User: The target is a bacterial GIY-YIG domain-containing protein.

Target sequence: MFYIYVLESLKNDSLYIGWTTDLKKRLQEHNQGLNLSTKRHKPWKLIYYEACLNKKDAARREKWLKSTHGWRMFKARIREYVHEKSKDLNRNSTTG

Starting nanobody, numbered sequentially like the target: QVQLVESVGGLVQPGDSLRLSCAASGPALSIDITAWFRQVPGKEREFVSHILWDGRTRYADSVEGRFTISRDSAKRTVYLQMNTLAPEDTAAYYCAARYGYLDSDGLLKYKWSWGQGTLVTVSS

Backbone model:
């Protein structure tokens, strides 16, 4: 089984998109600081995953999610989660 | 980096309408929020309206019912239709956008960009 996953930084809301065969182990590695790209933004929260049976399908899906169209479609897929996170941005974008 | 360009404002009479536009250019994975703010000289910048990536909108109480924010995604442009303008609406109007981009390490990050501002004057 191949997992395509999205992590959100609890530190600064940065997102990381990846794929793996072992989702629990990969999340632990990110939170242990074993990935150079993500260690500065730990701790990480898993907010979404998909699973499929073929490695090439997983790799293509990850790449698509990093595209403009794929990311727009993904945000629509989890729109209520994204909307709840946007409430803090509304307070921060208001002066007065 | 995303750049925002506001339309030319104007001088209008009370009760008139005016439509502002904000066109975005440059690389972005997504634009999550586009907002209008306004500032009267000597006062703090205040929120006017925003539109989210999913189409949801919000308005300041002072403009609700008179102003309408909308988006043309094909043109990457957001509009502010201002109806029933009053002298109290006289201000510099700024558009701002929060956009996502993918950095060299593959992280998705967010940044705000601001337009230069455009003056709207409603004569008393």
């Amino acid at each position: 089984m191949f997992y395509i996953y999205v992590l959100e930084s609890l530190k600064n809301d940065s997102l990381y998109i990846g794929w793996t065969t072992d989702l629990k182990k990969r999340l632990q590695e990110h939170n242990q600081g074993l990935n150079l790209s993500t260690k500065r933004h730990k701790p990480w929260k898993l907010i979404y995953y998909e699973a499929c049976l073929n490695k090439k399908d997983a790799a293509r899906r990850e790449k698509w999610l990093k595209s403009t169209h794929g990311w727009r479609m993904f945000k629509a897929r989890i729109r209520e989660y994204v909307h709840e996170k946007s409430k803090d941005l509304n307070r921060n974008s208001t002066t007065g | 980096q995303v750049q925002l360009v506001e339309s030319v404002g104007g001088l209008v009479q009370p009760g008139d309408s005016l439509r502002l536009s904000c066109a975005a250019s440059g690389p972005a994975l997504s634009i999550d929020i586009t907002a209008w703010f306004r500032q009267v000289p000597g006062k703090e910048r205040e929120f006017v309206s925003h539109i989210l990536w999913d189409g949801r909108t919000r308005y300041a109480d002072s403009v609700e019912g008179r102003f309408t924010i909308s988006r043309d995604s094909a043109k990457r442009t957001v509009y502010l239709q201002m109806n029933t303008l009053a002298p109290e609406d006289t201000a510099a109007y700024y558009c701002a956008a929060r956009y996502g981009y993918l950095d060299s390490d593959g992280l998705l990050k967010y940044k705000w960009s601001w337009g230069q501002g455009t003056l709207v004057t409603v004569s008393s």

All structures and binding effects here are computed, not measured. Does R98E impair binding?

Reply: Yes, binding is predicted to be impaired. Arg98, in the binder's CDR3, rests against target Leu89. With glutamate, which reverses the charge, no reliable complex emerges, and that lone contact hardly explains why. The starting design remains the parent.

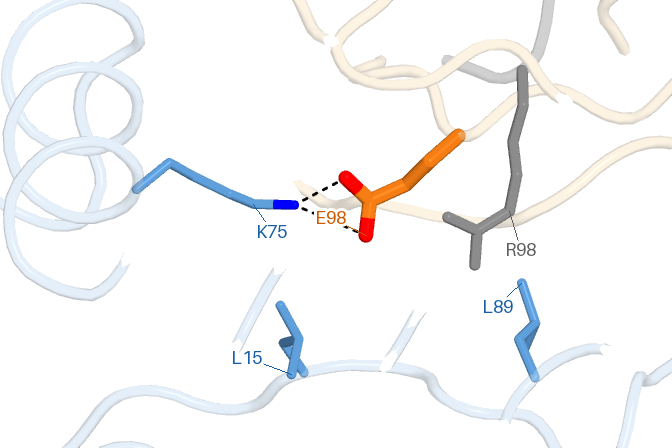
R98E near target Leu15, Lys75 and Leu89, with the old side chain gray, the new one orange and the target blue. Only one of the repeated predictions is pictured each time, with dashes for its possible hydrogen bonds; a bond that most other predictions lack is treated as absent in the text.

User: Does A28H give better affinity than the parent has?

Reply: No, predicted affinity is about equal. Ala28 in CDR1 only grazes target Thr68, and histidine finds no lasting partner, although binder Asp105 loses its salt bridge to target Arg40. The parent stays.

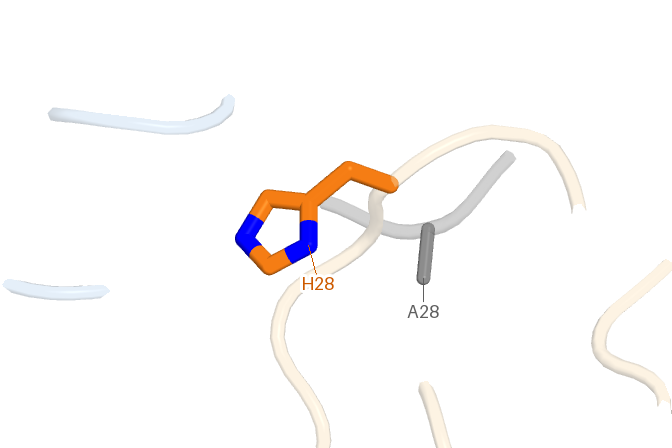
A28H, with the old binder laid onto the new pose and no target residue near enough to draw.

User: Is binding lost with L107I/L108Y?

Reply: No, a large gain is predicted, making this candidate the parent. In CDR3, Ile107 keeps leucine's contacts with target Tyr16 and His41. Tyr108 retains the backbone hydrogen bond to target Leu15 and the packing against Leu15 and Trp71. It also reaches Ile17 and Lys66 and hydrogen-bonds to the backbone of Leu65 and Lys66. A longer, hydroxyl-tipped side chain plausibly helps, but both mutations arrive together.

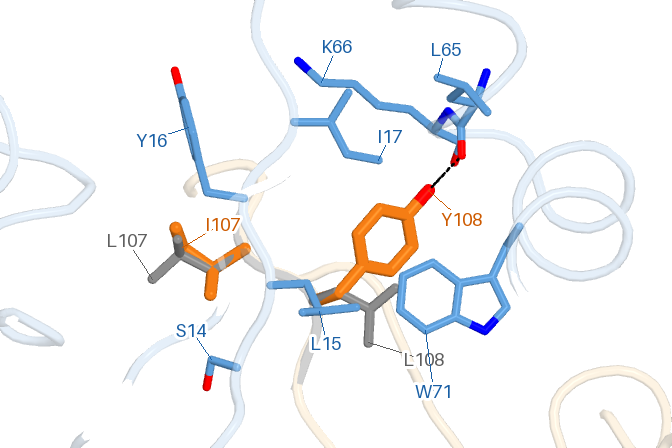
L107I/L108Y among target Leu15, Tyr16, Ile17, Leu65, Lys66 and Trp71.

User: Does R98T/D105Y/I107M/Y108M weaken binding?

Reply: Yes, severely in the prediction, so the parent stands. No dependable pose is found. Flexible methionines may poorly replace Ile107 and Tyr108 against target Tyr16 and Trp71, but the four CDR3 mutations cannot be separated.

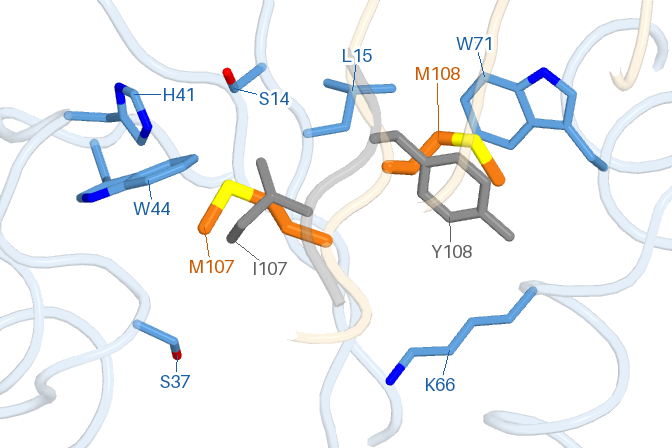
I107M and Y108M near target Leu15, His41, Trp44 and Trp71.

User: Does L29W/W53D/D105H/Y108L improve affinity?

Reply: No, computed affinity is poorer, and the candidate is dropped. Binder Trp29 gains packing on target Thr68 and Trp71, and His105 on Ser37. However, aspartate at CDR2 position 53 gives up tryptophan's contacts with target Lys75, Ala76, Arg79 and Val82, while Leu108 lacks tyrosine's extra hydrogen bonds. Those losses may outweigh the gains.

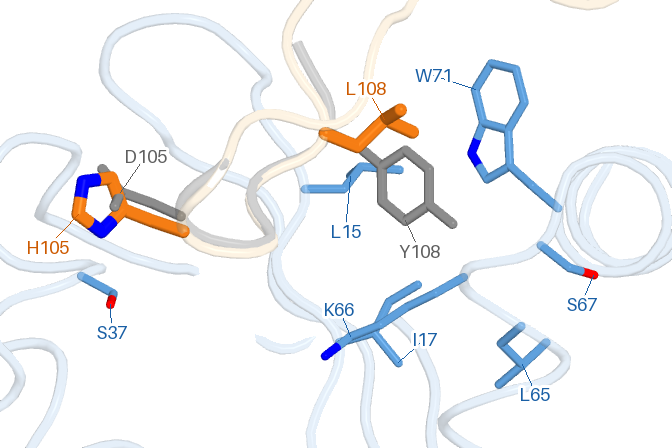
D105H and Y108L near target Leu15, Ser37, Leu65, Lys66 and Trp71.

User: Does binding decline with L29A/R58P/R98T/G106L?

Reply: Yes, a steep decline is predicted, leaving the parent in place. The replaced residues make only glancing or like-charge contacts, so these don't explain why the pose becomes uncertain. Proline at CDR2 position 58, or losing glycine in CDR3, might strain the binder's backbone.

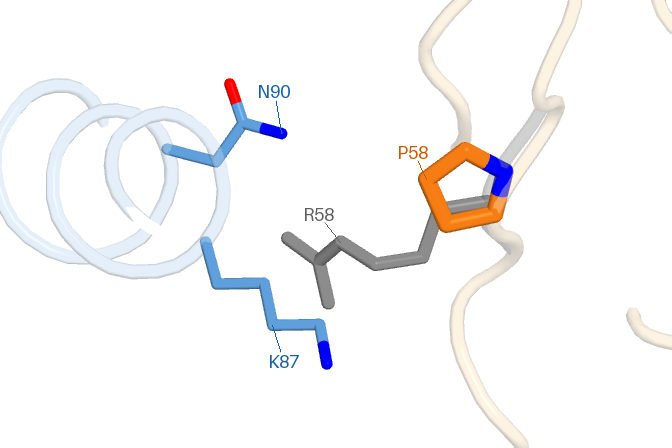
R58P near target Lys87 and Asn90, with the variant laid onto the earlier pose.

User: Does W53L impair binding?

Reply: No, it improves predicted binding and is carried forward. Leucine gives up tryptophan's contacts with target Ala76, Arg79 and Val82, keeps Lys75 and adds Arg72. Meanwhile, CDR1 engages more closely: Leu29 packs against target Arg72 and hydrogen-bonds to it through its backbone, and Asp32 meets target Trp71. A smaller hydrophobic side chain may let both loops settle against this helix.

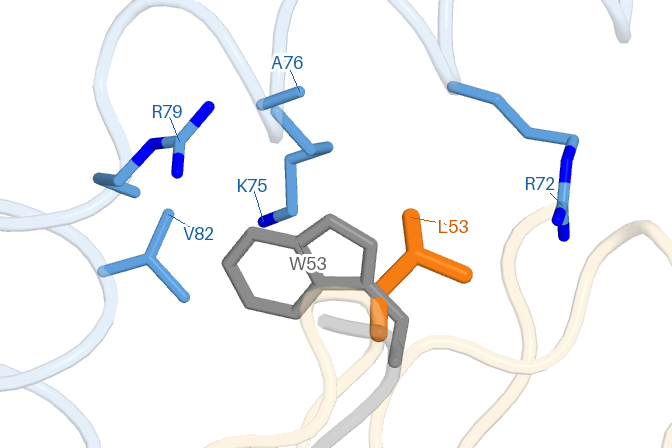
W53L beside target Arg72, Lys75, Ala76, Arg79 and Val82.

User: Does D32N/L53F/R56Y/Y108E give better affinity than this parent has?

Reply: No, predicted affinity is far poorer, so the parent is kept. The model finds no convincing complex. Asparagine cannot form binder Asp32's salt bridge with target Lys75, and glutamate puts charge where Tyr108 meets hydrophobic target Leu15 and Trp71. Either could hurt, though neither is isolated.

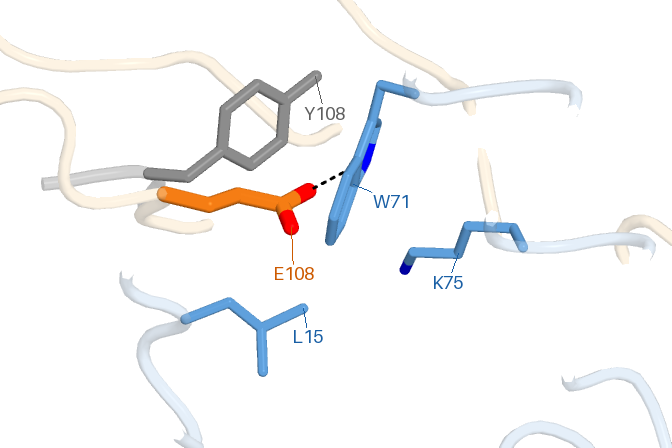
Y108E near target Leu15, Trp71 and Lys75.

User: Is binding lost with L29E?

Reply: No, it's predicted to be preserved, and the parent is unchanged. Glutamate loses leucine's packing on target Arg72 but keeps the backbone hydrogen bond, suggesting that the main chain matters more here.

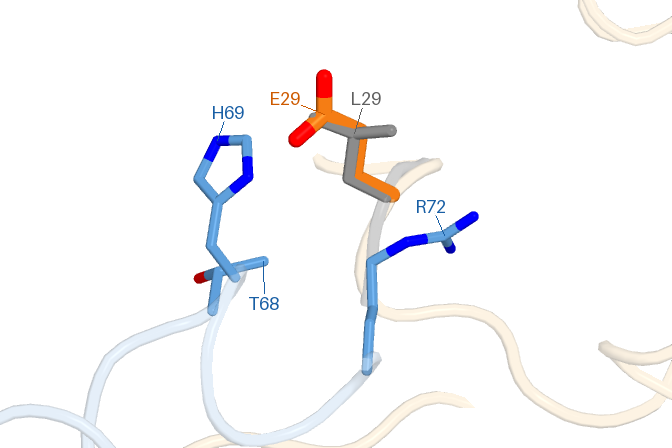
L29E beside target Thr68, His69 and Arg72.

User: Does I107L harm binding?

Reply: Yes, modelled binding is weaker, so isoleucine stays. In the parent it touches target Tyr16, Thr38, His41 and Trp44, whereas leucine holds only Tyr16 and Trp44. The two are equal in size, so branching next to the backbone probably fits this largely aromatic patch better.

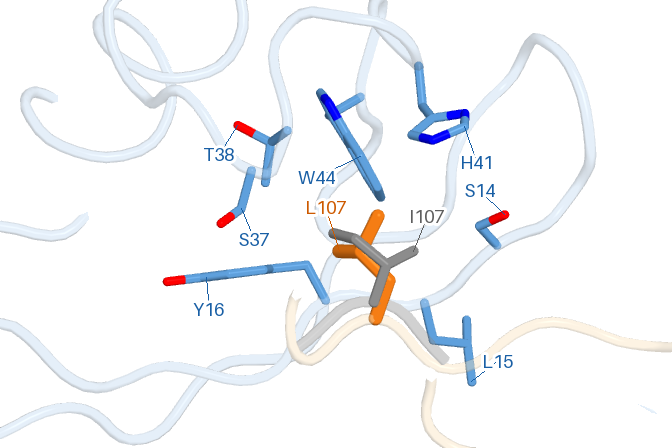
I107L among target Tyr16, Thr38, His41 and Trp44.

User: Does R56K/G106V raise affinity?

Reply: No, expected affinity falls sharply, and the candidate is set aside. In CDR2, Arg56 forms a salt bridge with target Glu80 and lies against His83, while lysine keeps neither contact. Gly106 skims target Leu15 and Tyr16, but valine meets Ser37 in an altered pose. Its added bulk may displace CDR3, though lysine could also be responsible.

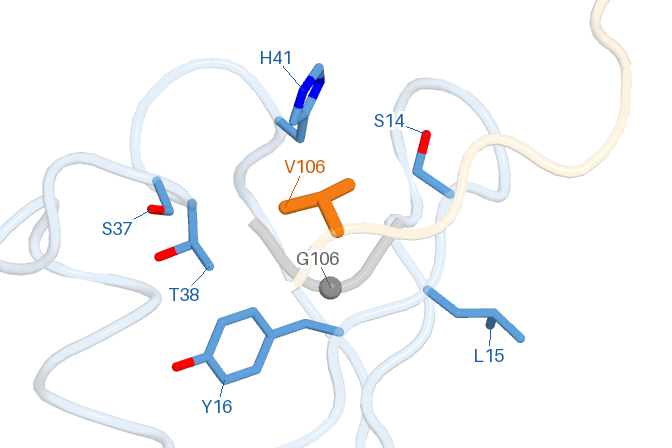
G106V near target Leu15, Tyr16 and Ser37, with the old binder laid onto the new pose.

User: Is binding lost with L29E/R56Y/R58N/Y108I?

Reply: No, predicted binding gains greatly, and this becomes the parent. Binder Asn58 replaces an arginine close to the like-charged target Lys87 and hydrogen-bonds to Ser86. Tyr56 gives up the Glu80 salt bridge but stays against target His83, which now hydrogen-bonds with binder Asp54. Glu29 and Ile108 keep their backbone bonds, and Ile108 still contacts target Trp71, though its packing on Leu15 is gone. Shedding positive charge may suit this basic surface, but no single mutation can take the credit.

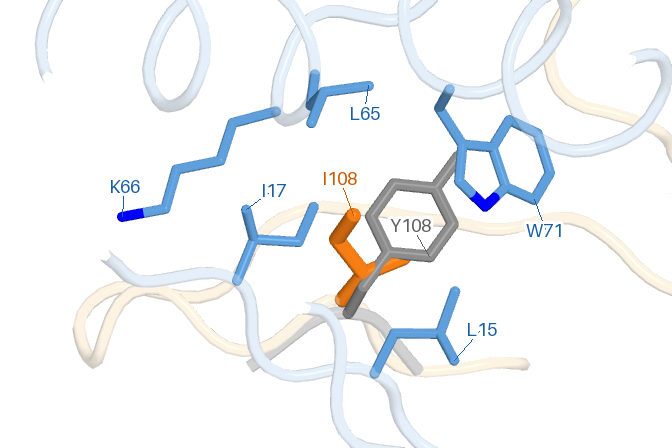
Y108I near target Leu15, Ile17, Leu65, Lys66 and Trp71.

User: Does L52F impair binding?

Reply: Yes, the predicted impairment is large, so leucine stays. Leu52 in CDR2 sits against target Ser86. Phenylalanine adds Val82 and His83, but binder His50 and Asn58 both lose Ser86, and Asp105 loses its salt bridge to target Arg40. The ring seems to crowd out its neighbors.

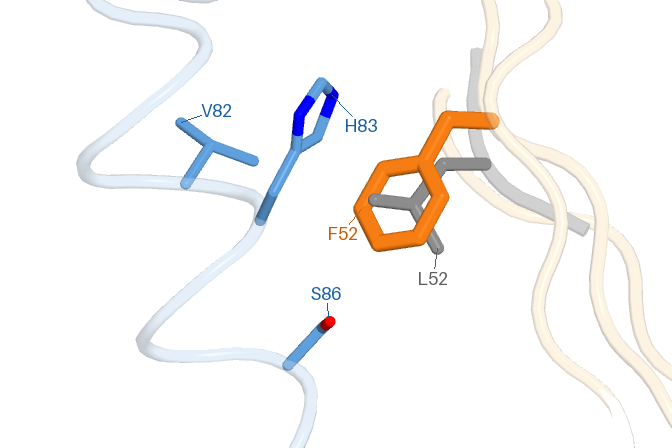
L52F against target Val82, His83 and Ser86.

User: Does S30F/D32I/D54N/W112Q give better affinity?

Reply: No, computed affinity is much poorer, and the parent holds. No trustworthy pose remains. Binder Ser30 and Trp112 have little target contact, whereas Asp32 pairs with target Lys75 and Asp54 with His83. Removing these acids is a plausible cause, though not tested separately.

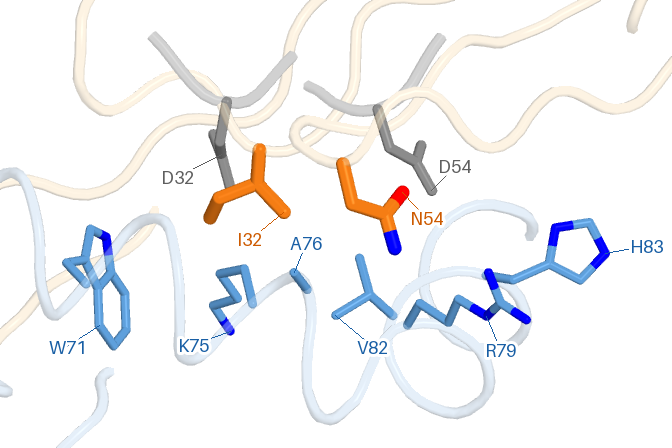
D32I and D54N near target Trp71, Lys75 and His83.

User: Does binding suffer with I108T?

Reply: Yes, it's predicted to decline, so Ile108 is retained. Threonine keeps the backbone bond to target Leu15 but loses Trp71, and binder Leu102 slips off target Lys66. Threonine is probably too small and polar to cover the tryptophan ring.

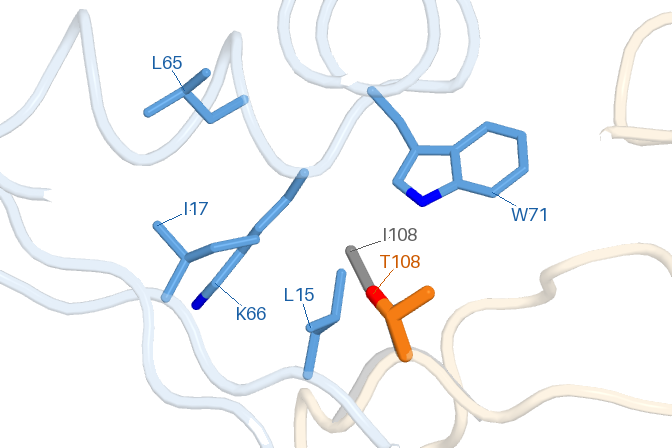
I108T near target Leu15, Lys66 and Trp71.

User: Does L102Y weaken binding?

Reply: Yes, predicted binding is weaker, and the parent stays. Tyrosine at this CDR3 position keeps leucine's packing on target Lys66 and adds a hydrogen bond to its backbone, so the contacts don't account for the decline.

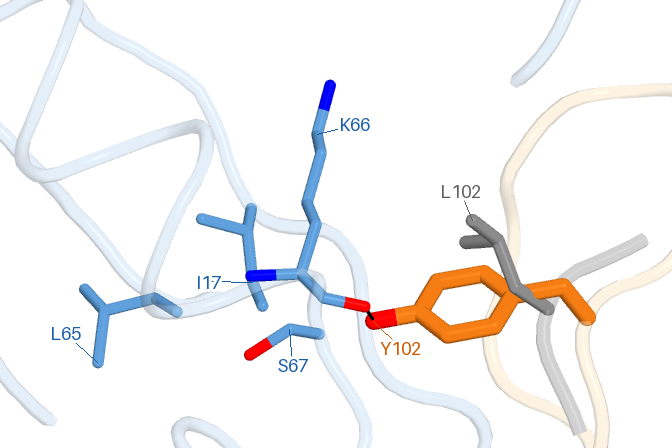
L102Y beside target Ile17, Leu65, Lys66 and Ser67.

User: Does D32R/L53P/D105G/I108L give better affinity than the parent has?

Reply: No, far poorer affinity is predicted, and the candidate is discarded. Its pose is unreliable. The mutations remove the acids that pair with target Lys75 and Arg40, and Arg32 could repel Lys75. Proline may also distort CDR2, so the cause cannot be pinned down.

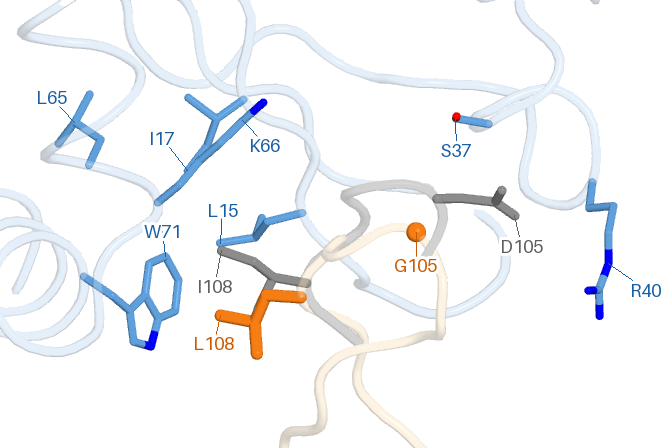
D105G and I108L near target Leu15, Ser37, Arg40 and Trp71.

User: Which design is best overall?

Reply: The one carrying L29E/W53L/R56Y/R58N/L107I/L108I relative to the start. It is predicted to bind far better, with a confidently modelled interface.

Its sequence is: QVQLVESVGGLVQPGDSLRLSCAASGPAESIDITAWFRQVPGKEREFVSHILLDGYTNYADSVEGRFTISRDSAKRTVYLQMNTLAPEDTAAYYCAARYGYLDSDGIIKYKWSWGQGTLVTVSS

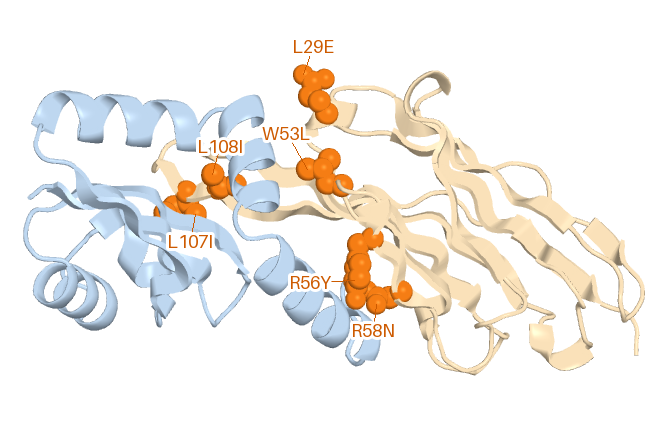
The final complex, with the target pale blue, the binder pale orange and side chains that differ from the start as orange spheres.

User: What does this target want from a binder?

Reply: The predictions favor a hydrophobic CDR3 anchor: Ile107 against target Tyr16, His41 and Trp44, and Leu102 against target Lys66. Position 108 bonds to target Leu15 through its backbone and does well with isoleucine or tyrosine covering Trp71.

In CDR2, they favor leucines at 52 and 53, against target Ser86 and Arg72. The best design also places Asp54 and Tyr56 at target His83 and Asn58 at Ser86, while Asp32 and Asp105 pair with target Lys75 and Arg40, though these residues are not tested singly. Position 29 accepts leucine or glutamate, its backbone bonding to target Arg72.

The predictions argue against the larger aromatics tried at binder positions 52, 53 and 102, and against glutamate at 98, leucine at 107 and threonine at 108. More tentatively, they discourage replacing Asp32 or Gly106, or adding proline to CDR2.